# Side-chain replacements in a minibinder against a plant J domain protein

## The starting design

The target is J domain-containing protein required for chloroplast accumulation response 1, from Pentapetalae, possibly a single domain of it. The binder is a 70-residue helical minibinder. Every structure and binding outcome here is computed, not measured.

Target sequence: MQECGKDKPTEVSKTLDGHQLSEGNTDSFGSLDEQQDKWAAREQTQQFGSMVQTEMQILDEKIRLWSTGKEADIRLLLSSLHHILWSDSGWSPVPLANIIEIPKVKKAYQRARLCLHPDKLQQRGATHKQKYIAEKAFSVLQDAWAVFISHDVFSR

Starting binder: SREERRRRFMRLYEEELRELRKAAAARGMSGSELAFFEELVEDIFEEFEENDLSEKTARAELRDFRRLLQ

A model of the two together, with the target as the first chain:
Amino acid sequence: MQECGKDKPTEVSKTLDGHQLSEGNTDSFGSLDEQQDKWAAREQTQQFGSMVQTEMQILDEKIRLWSTGKEADIRLLLSSLHHILWSDSGWSPVPLANIIEIPKVKKAYQRARLCLHPDKLQQRGATHKQKYIAEKAFSVLQDAWAVFISHDVFSR
Amino acid sequence: SREERRRRFMRLYEEELRELRKAAAARGMSGSELAFFEELVEDIFEEFEENDLSEKTARAELRDFRRLLQ
């Protein structure tokens, strides 16, 4: 791996194969002759894929540790979001005690959306790793937000 | 132009508020629930205006907002 020498296919929410910080095996396309052979493409994919998979495994594990057990709890996700973001993300930690009331949760979520928004990240020149973290974090938060709306705003 | 872009999105913002108020009436929203959702629409407009979000992204946020009400 993996997390230790064991390769755990950890799923990113946008991949269906469950790999998140996996592995050492490659998703190479089979390589053949120059033509429709993929030996050049496989070699490039293997080298690039191995480096990207290692970085993705680290990032996926970071996202997994942050989100596991909290997927339906926007307050817990927001109050721990700072653990997975980088220092100049624009996000300031928010204690759980400050987001008990619905308007405070709304405000914190809107702040998070702004910090993680792909347009803002593009404008700031965010790194590949930062864009990946933001994409995954935004997806997790958006799902939890829909739960929050359904259960905390409409159910009352 | 920038003013043209603003006027276009302002029309969308006003349309979304009208649709929200129709949905609120149909769903029987309380005044506080309606205010909560009116602020969400208003915040999307502010993000577009003040944070230089693309029109495509702002329209996607309005669509996501509409899905919350269905």

The binder sits mainly on its second and third helices. Its Phe36, Phe37, Leu40 and Leu68 cover a largely hydrophobic target surface around Trp145, Ile149 and Phe154. Its acidic residues meet the target's Lys106, Gln110, Arg113 and Gln142, while Ser54 and Thr57 hydrogen bond to the target's Asp119.

Each round modifies the reference, the best design so far, initially this one. Replaced residues always belong to the binder.

## Glutamate in place of Asp64

Asp64, in helix 3, hydrogen bonds to the target's Gln142. For the glutamate variant, we would expect weaker binding than the reference's. No reliable pose emerges. Since the charge is unchanged, the extra length is the likely cost.

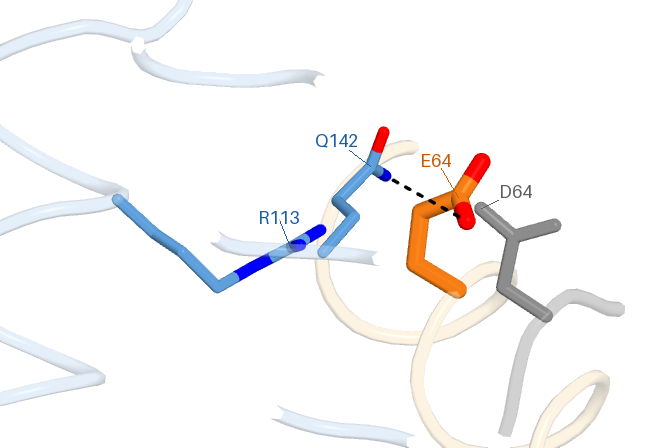
Glutamate in place of Asp64 near the target's Arg113 and Gln142, with the old side chain gray, the new one orange and target residues blue. Each close-up shows one of several predicted models, with close polar atoms joined by dashes; the discussion ignores those that don't recur across predictions.

## Leucine in place of Phe9

Phe9, in helix 1, has no lasting contact with the target. As a result of the replacement, predicted affinity increases, and Leu9 enters the reference. Leucine makes no steady contact either, so any benefit is presumably indirect, perhaps through the binder's own packing.

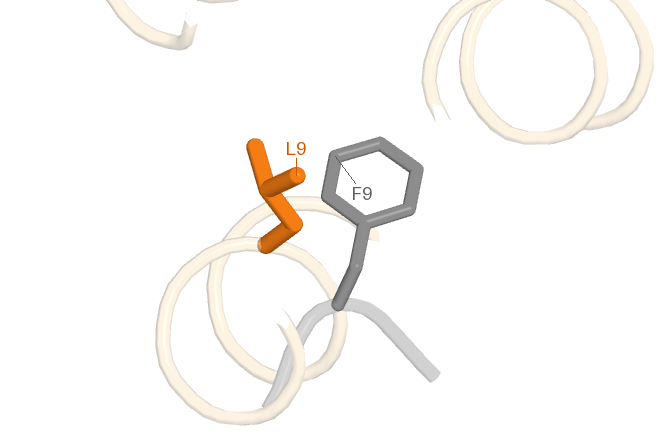
Leucine in place of Phe9, with no target residue close enough to draw.

## Aspartate in place of Leu40, glutamine in place of Ala60

Leu40, in helix 2, rests against the target's Lys106 and Trp145; Ala60, in helix 3, has no regular partner. If both replacements are applied, binding is predicted to go down. The binder cannot be placed with confidence. A charge against tryptophan is a plausible cause, although the two effects are not separated.

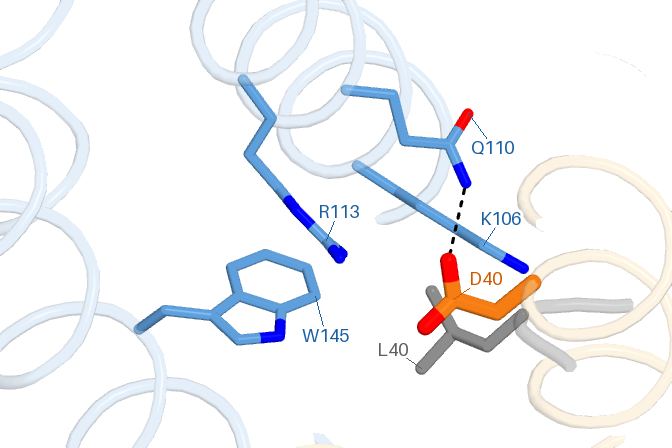
Aspartate in place of Leu40, with the target's Lys106, Gln110, Arg113 and Trp145.

## Phenylalanine in place of Leu40, tyrosine in place of Glu47, glutamate in place of Leu53

Leu40 lies against the target's Lys106 and Trp145, Glu47 in helix 2 forms a salt bridge with Arg113, and the loop residue Leu53 touches His117, Asp119 and Lys120. After these replacements, the binder shows a large predicted loss in affinity. Its pose is uncertain. Crowding at 40, a lost charge pair at 47 and an acid beside the target's Asp119 could each contribute.

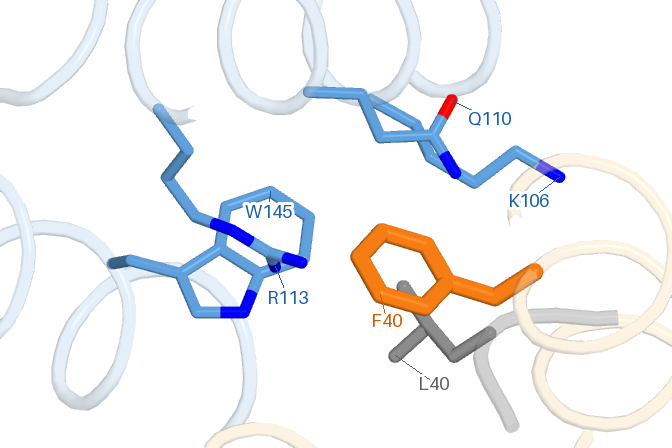
Phenylalanine in place of Leu40, with the target's Lys106, Gln110, Arg113 and Trp145.

## Glutamine in place of Glu47

Glu47 pairs with the target's Arg113. Modelled binding with glutamine is far worse than that of the reference, and no dependable pose is found. Glutamine keeps the size but removes the charge, which suggests that the salt bridge matters.

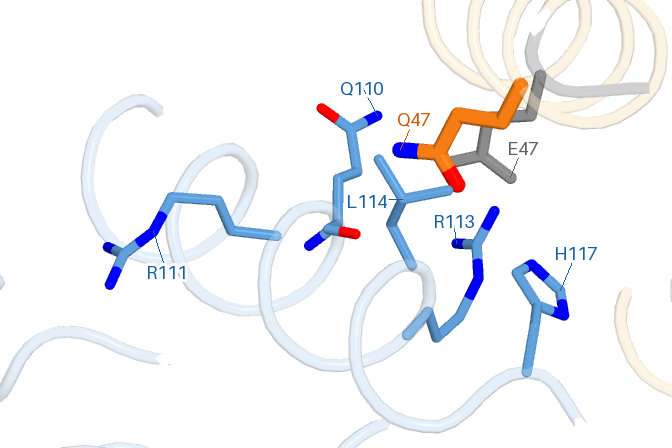
Glutamine in place of Glu47, laid onto the earlier pose, near target residues including Arg113 and Leu114.

## Valine in place of Leu53

Leu53 nestles against the target's His117, Asp119 and Lys120. For the valine variant, we would expect much weaker binding. The complex has no settled arrangement. Valine is shorter and branches nearer the backbone, so it may fail to fill the same space.

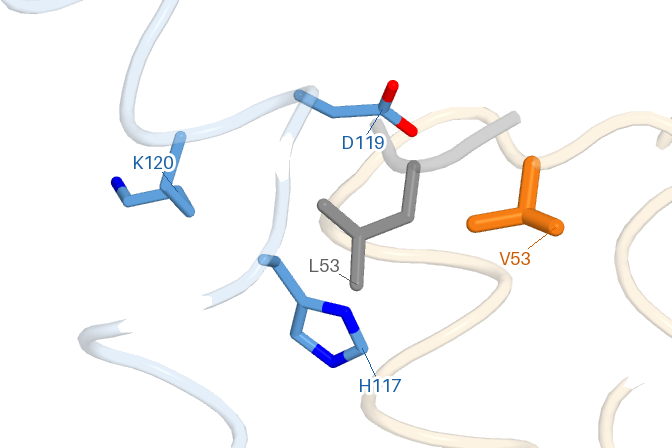
Valine in place of Leu53, laid onto the earlier pose, with the target's His117, Asp119 and Lys120.

## Arginine in place of Glu33

Glu33, in helix 2, only grazes the target's Val153 and Phe154. As a result of this charge reversal, predicted affinity decreases. No trustworthy pose is obtained, and the faint original contacts do not explain the loss.

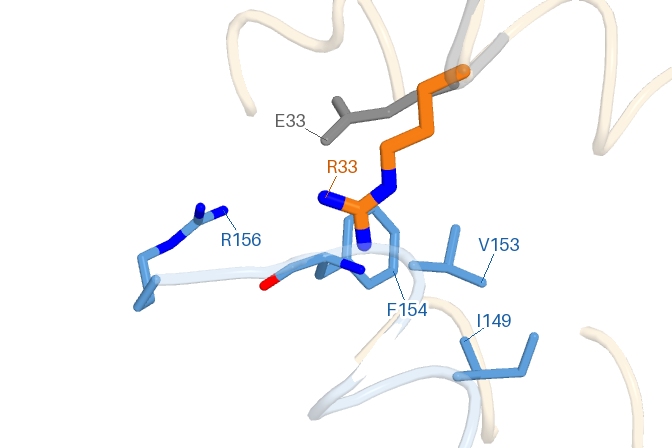
Arginine in place of Glu33, laid onto the earlier pose, with the target's Ile149, Val153, Phe154 and Arg156.

## Tryptophan in place of Phe37

Phe37, in helix 2, lies on the target's Ile149, Val153 and Phe154. If tryptophan is introduced, binding is expected to fall sharply. The binder's placement becomes unreliable; the larger ring probably does not fit where phenylalanine does.

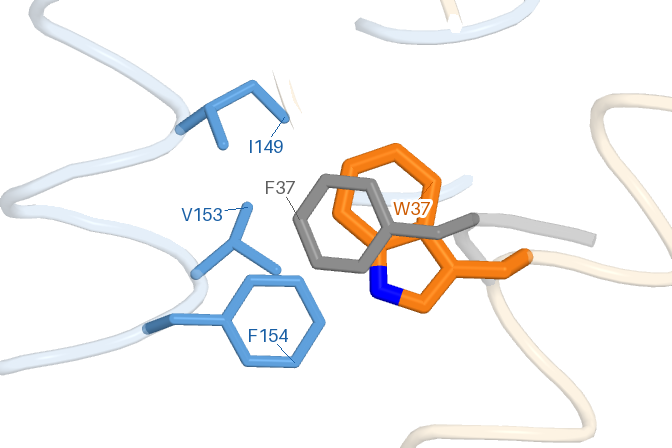
Tryptophan in place of Phe37, with the target's Ile149, Val153 and Phe154.

## Arginine in place of Glu33, glutamine in place of Ala60, aspartate in place of Glu61

Glu33 brushes the target's Val153 and Phe154, and Ala60 has no steady partner. Glu61, in helix 3, forms a salt bridge with the target's Arg113 and a hydrogen bond with His117. After these replacements, the binder shows a predicted gain in affinity, and all three join the reference.

Arg33 leans on the target's Phe154, Gln60 stays free, and Asp61 keeps both interactions. The binder's Asp43 gains a salt bridge to Lys106, while its Arg27 and Met29 leave Phe154 and its Phe36 leaves Ile102. Arg33 alone was unfavorable, so its effect appears to depend on context, and no single replacement can take the credit.

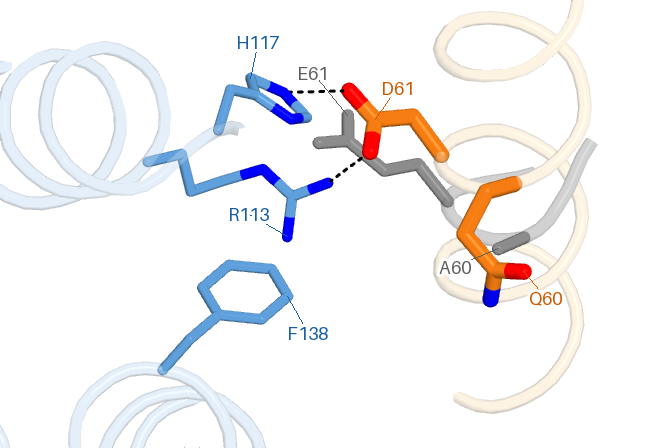
Aspartate in place of Glu61 and glutamine in place of Ala60, with the target's Arg113, His117 and Phe138.

## Lysine in place of Leu40, leucine in place of Glu47

Leu40 contacts the target's Lys106 and Trp145, and in this reference Glu47 rests against Leu114. Modelled binding after both replacements is far worse. No convincing pose remains. Lys40 may repel the target's Lys106, and Leu47 removes an acid near Arg113; either could be responsible.

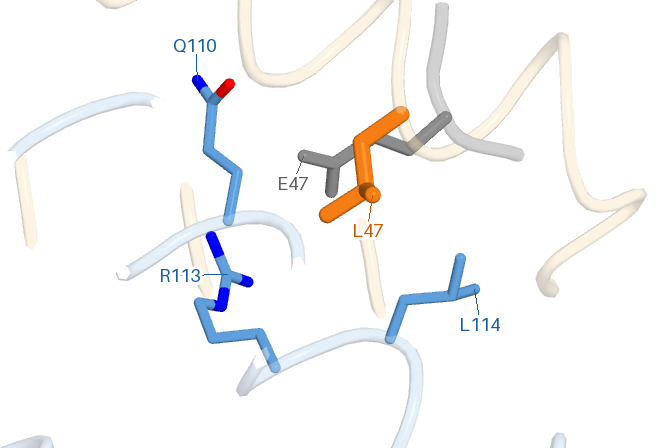
Leucine in place of Glu47, with the target's Gln110, Arg113 and Leu114.

## Phenylalanine in place of Arg33

Arg33 lies against the target's Phe154. For the phenylalanine variant, we would expect much weaker binding than the reference's. Its pose is unresolved. Two aromatic rings might seem compatible, but this peripheral position may suit a flexible, polar side chain better.

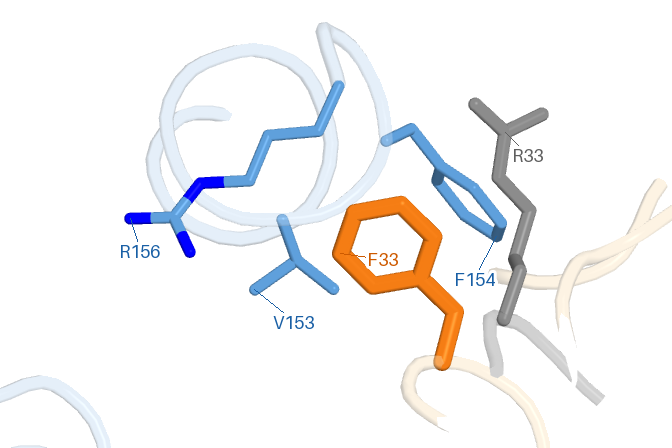
Phenylalanine in place of Arg33, with the target's Val153, Phe154 and Arg156.

## Serine in place of Thr57

Thr57, in helix 3, touches the target's His117 and hydrogen bonds to Asp119. As a result of the replacement, predicted affinity increases, and Ser57 is carried forward. Serine keeps the hydrogen bond but leaves His117, and the binder's Phe36 gains contact with Trp145. The hydroxyl seems to be the useful part, and shedding the methyl may ease the fit.

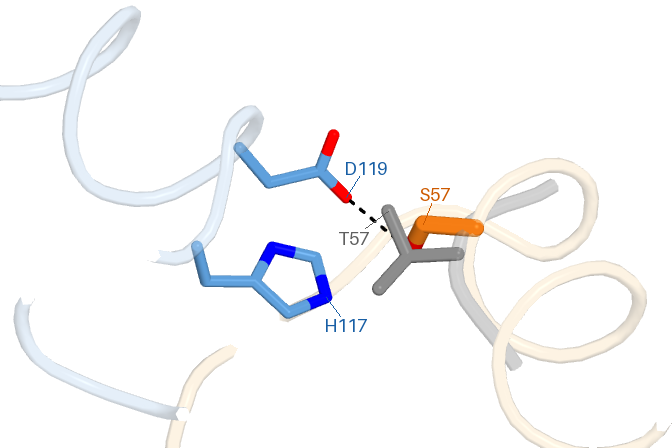
Serine in place of Thr57, with the target's His117 and Asp119.

## Glutamate in place of Asp64, with Ser57 present

Asp64 still hydrogen bonds to the target's Gln142. If glutamate is applied to the updated reference, binding is predicted to go down. This time the hydrogen bond visibly survives, so the contacts do not explain the loss; the longer chain may be costlier to hold still.

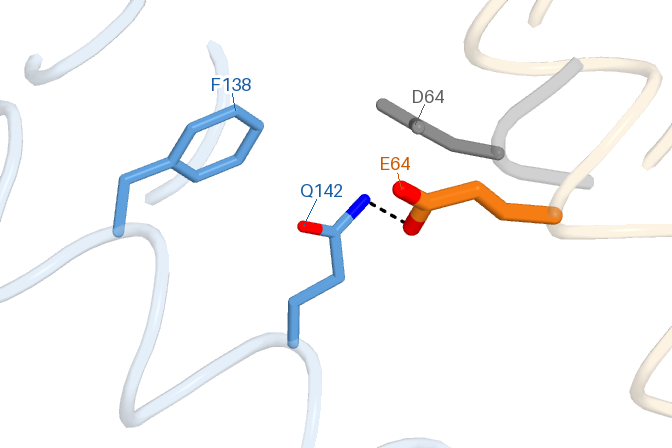
Glutamate in place of Asp64, with the target's Phe138 and Gln142.

## Phenylalanine in place of Leu53, lysine in place of Ser54

Leu53 touches the target's His117 and Lys120, while its loop neighbor Ser54 hydrogen bonds to Asp119 through both backbone and side chain. After both replacements, the binder shows a large predicted loss in affinity. No clear pose is found. Lysine could in principle pair with aspartate, but two bulkier residues probably disturb this closely fitted loop.

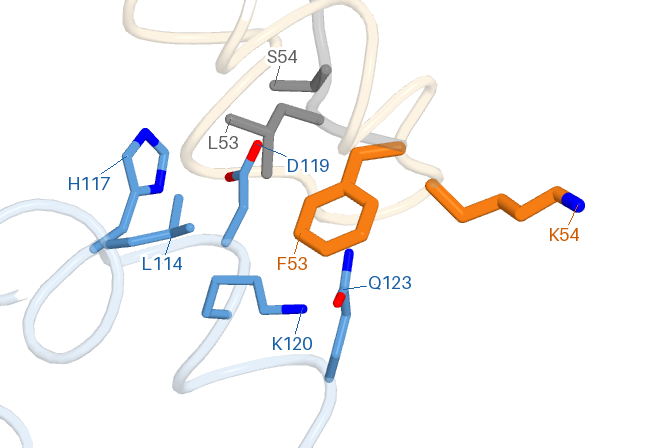
Phenylalanine in place of Leu53 and lysine in place of Ser54, laid onto the earlier pose, near target residues including His117, Asp119 and Lys120.

## Tyrosine in place of Asp64, methionine in place of Leu68

Asp64 bonds to the target's Gln142, and Leu68, also in helix 3, covers Trp145 and Ala146. Modelled binding after these replacements is far worse than the reference's. Met68 keeps both contacts, whereas Tyr64 merely rests against Gln142; the binder's Met29 regains Phe154. The missing hydrogen bond is a plausible cause, though methionine may share responsibility.

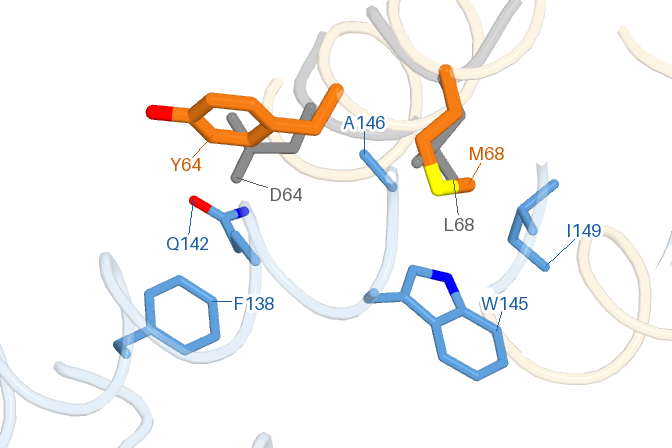
Tyrosine in place of Asp64 and methionine in place of Leu68, near target residues including Gln142, Trp145 and Ala146.

## Arginine in place of Phe37, threonine in place of Ser54, alanine in place of Asp64

Phe37 covers the target's Ile149 and Phe154, Ser54 bonds to Asp119, and Asp64 to Gln142. For this variant, we would expect much weaker binding. Thr54 preserves both hydrogen bonds, but Arg37 trades hydrophobic packing for a bond to the backbone of Ile149, and Ala64 scarcely reaches Gln142. The binder's Leu68 also loses Trp145. Positions 37 and 64 are the likelier causes, though neither is isolated.

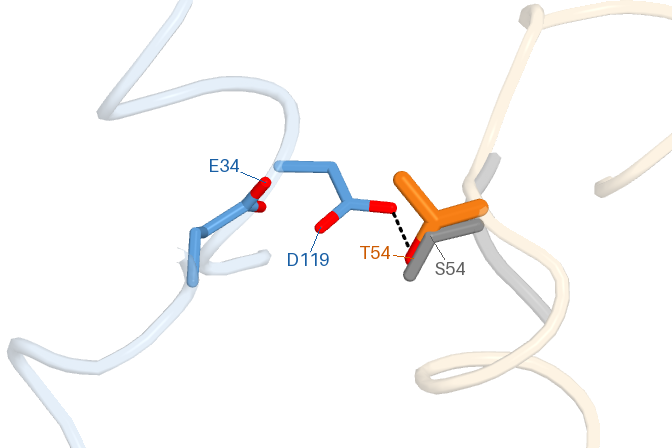
Threonine in place of Ser54, with the old binder laid onto the new pose, and the target's Glu34 and Asp119.

## Phenylalanine in place of Tyr13, arginine in place of Ala23

Neither helix 1 residue has a lasting target contact. As a result of the pair, predicted affinity increases, and both are kept. The new residues also stay off the target, while the binder's Glu39 replaces Phe36 in packing against Lys106. The benefit is probably indirect and cannot be assigned to either alone.

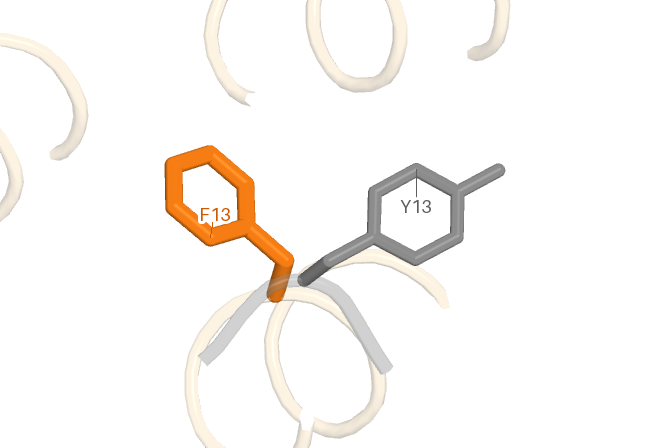
Phenylalanine in place of Tyr13, with no target residue close enough to draw.

## The resulting design

The best design carries Leu9, Phe13, Arg23, Arg33, Ser57, Gln60 and Asp61. It has a confidently modelled interface and is predicted to bind far better than the starting design.

Final binder: SREERRRRLMRLFEEELRELRKRAAARGMSGSRLAFFEELVEDIFEEFEENDLSEKSARQDLRDFRRLLQ

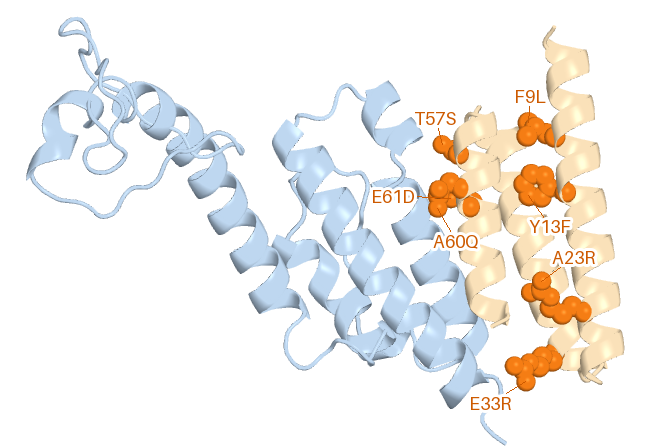
The final complex, with the target pale blue, the binder pale orange and side chains that differ from the start as orange spheres.

## What this target wants from a binder

The predictions favor hydrophobic cover for the target's Trp145, Ile149 and Phe154, supplied by the binder's Phe36, Phe37, Leu40 and Leu68. They favor acids at binder positions 39 and 43 facing Lys106, at 47 and 61 facing Arg113, and a short aspartate at 64 facing Gln142. Around the target's His117, Asp119 and Lys120, they favor leucine at 53 and small hydroxyl side chains at 54 and 57.

They disfavor neutralizing Glu47, shortening Leu53, enlarging Phe37, lengthening Asp64 and placing phenylalanine at 33. Charges at 37 or 40 also look unfavorable, although tested only in combination. The predicted gains come with conservative trimming at the interface and with replacements at its edge or away from it, leaving the central hydrophobic residues and charges in place.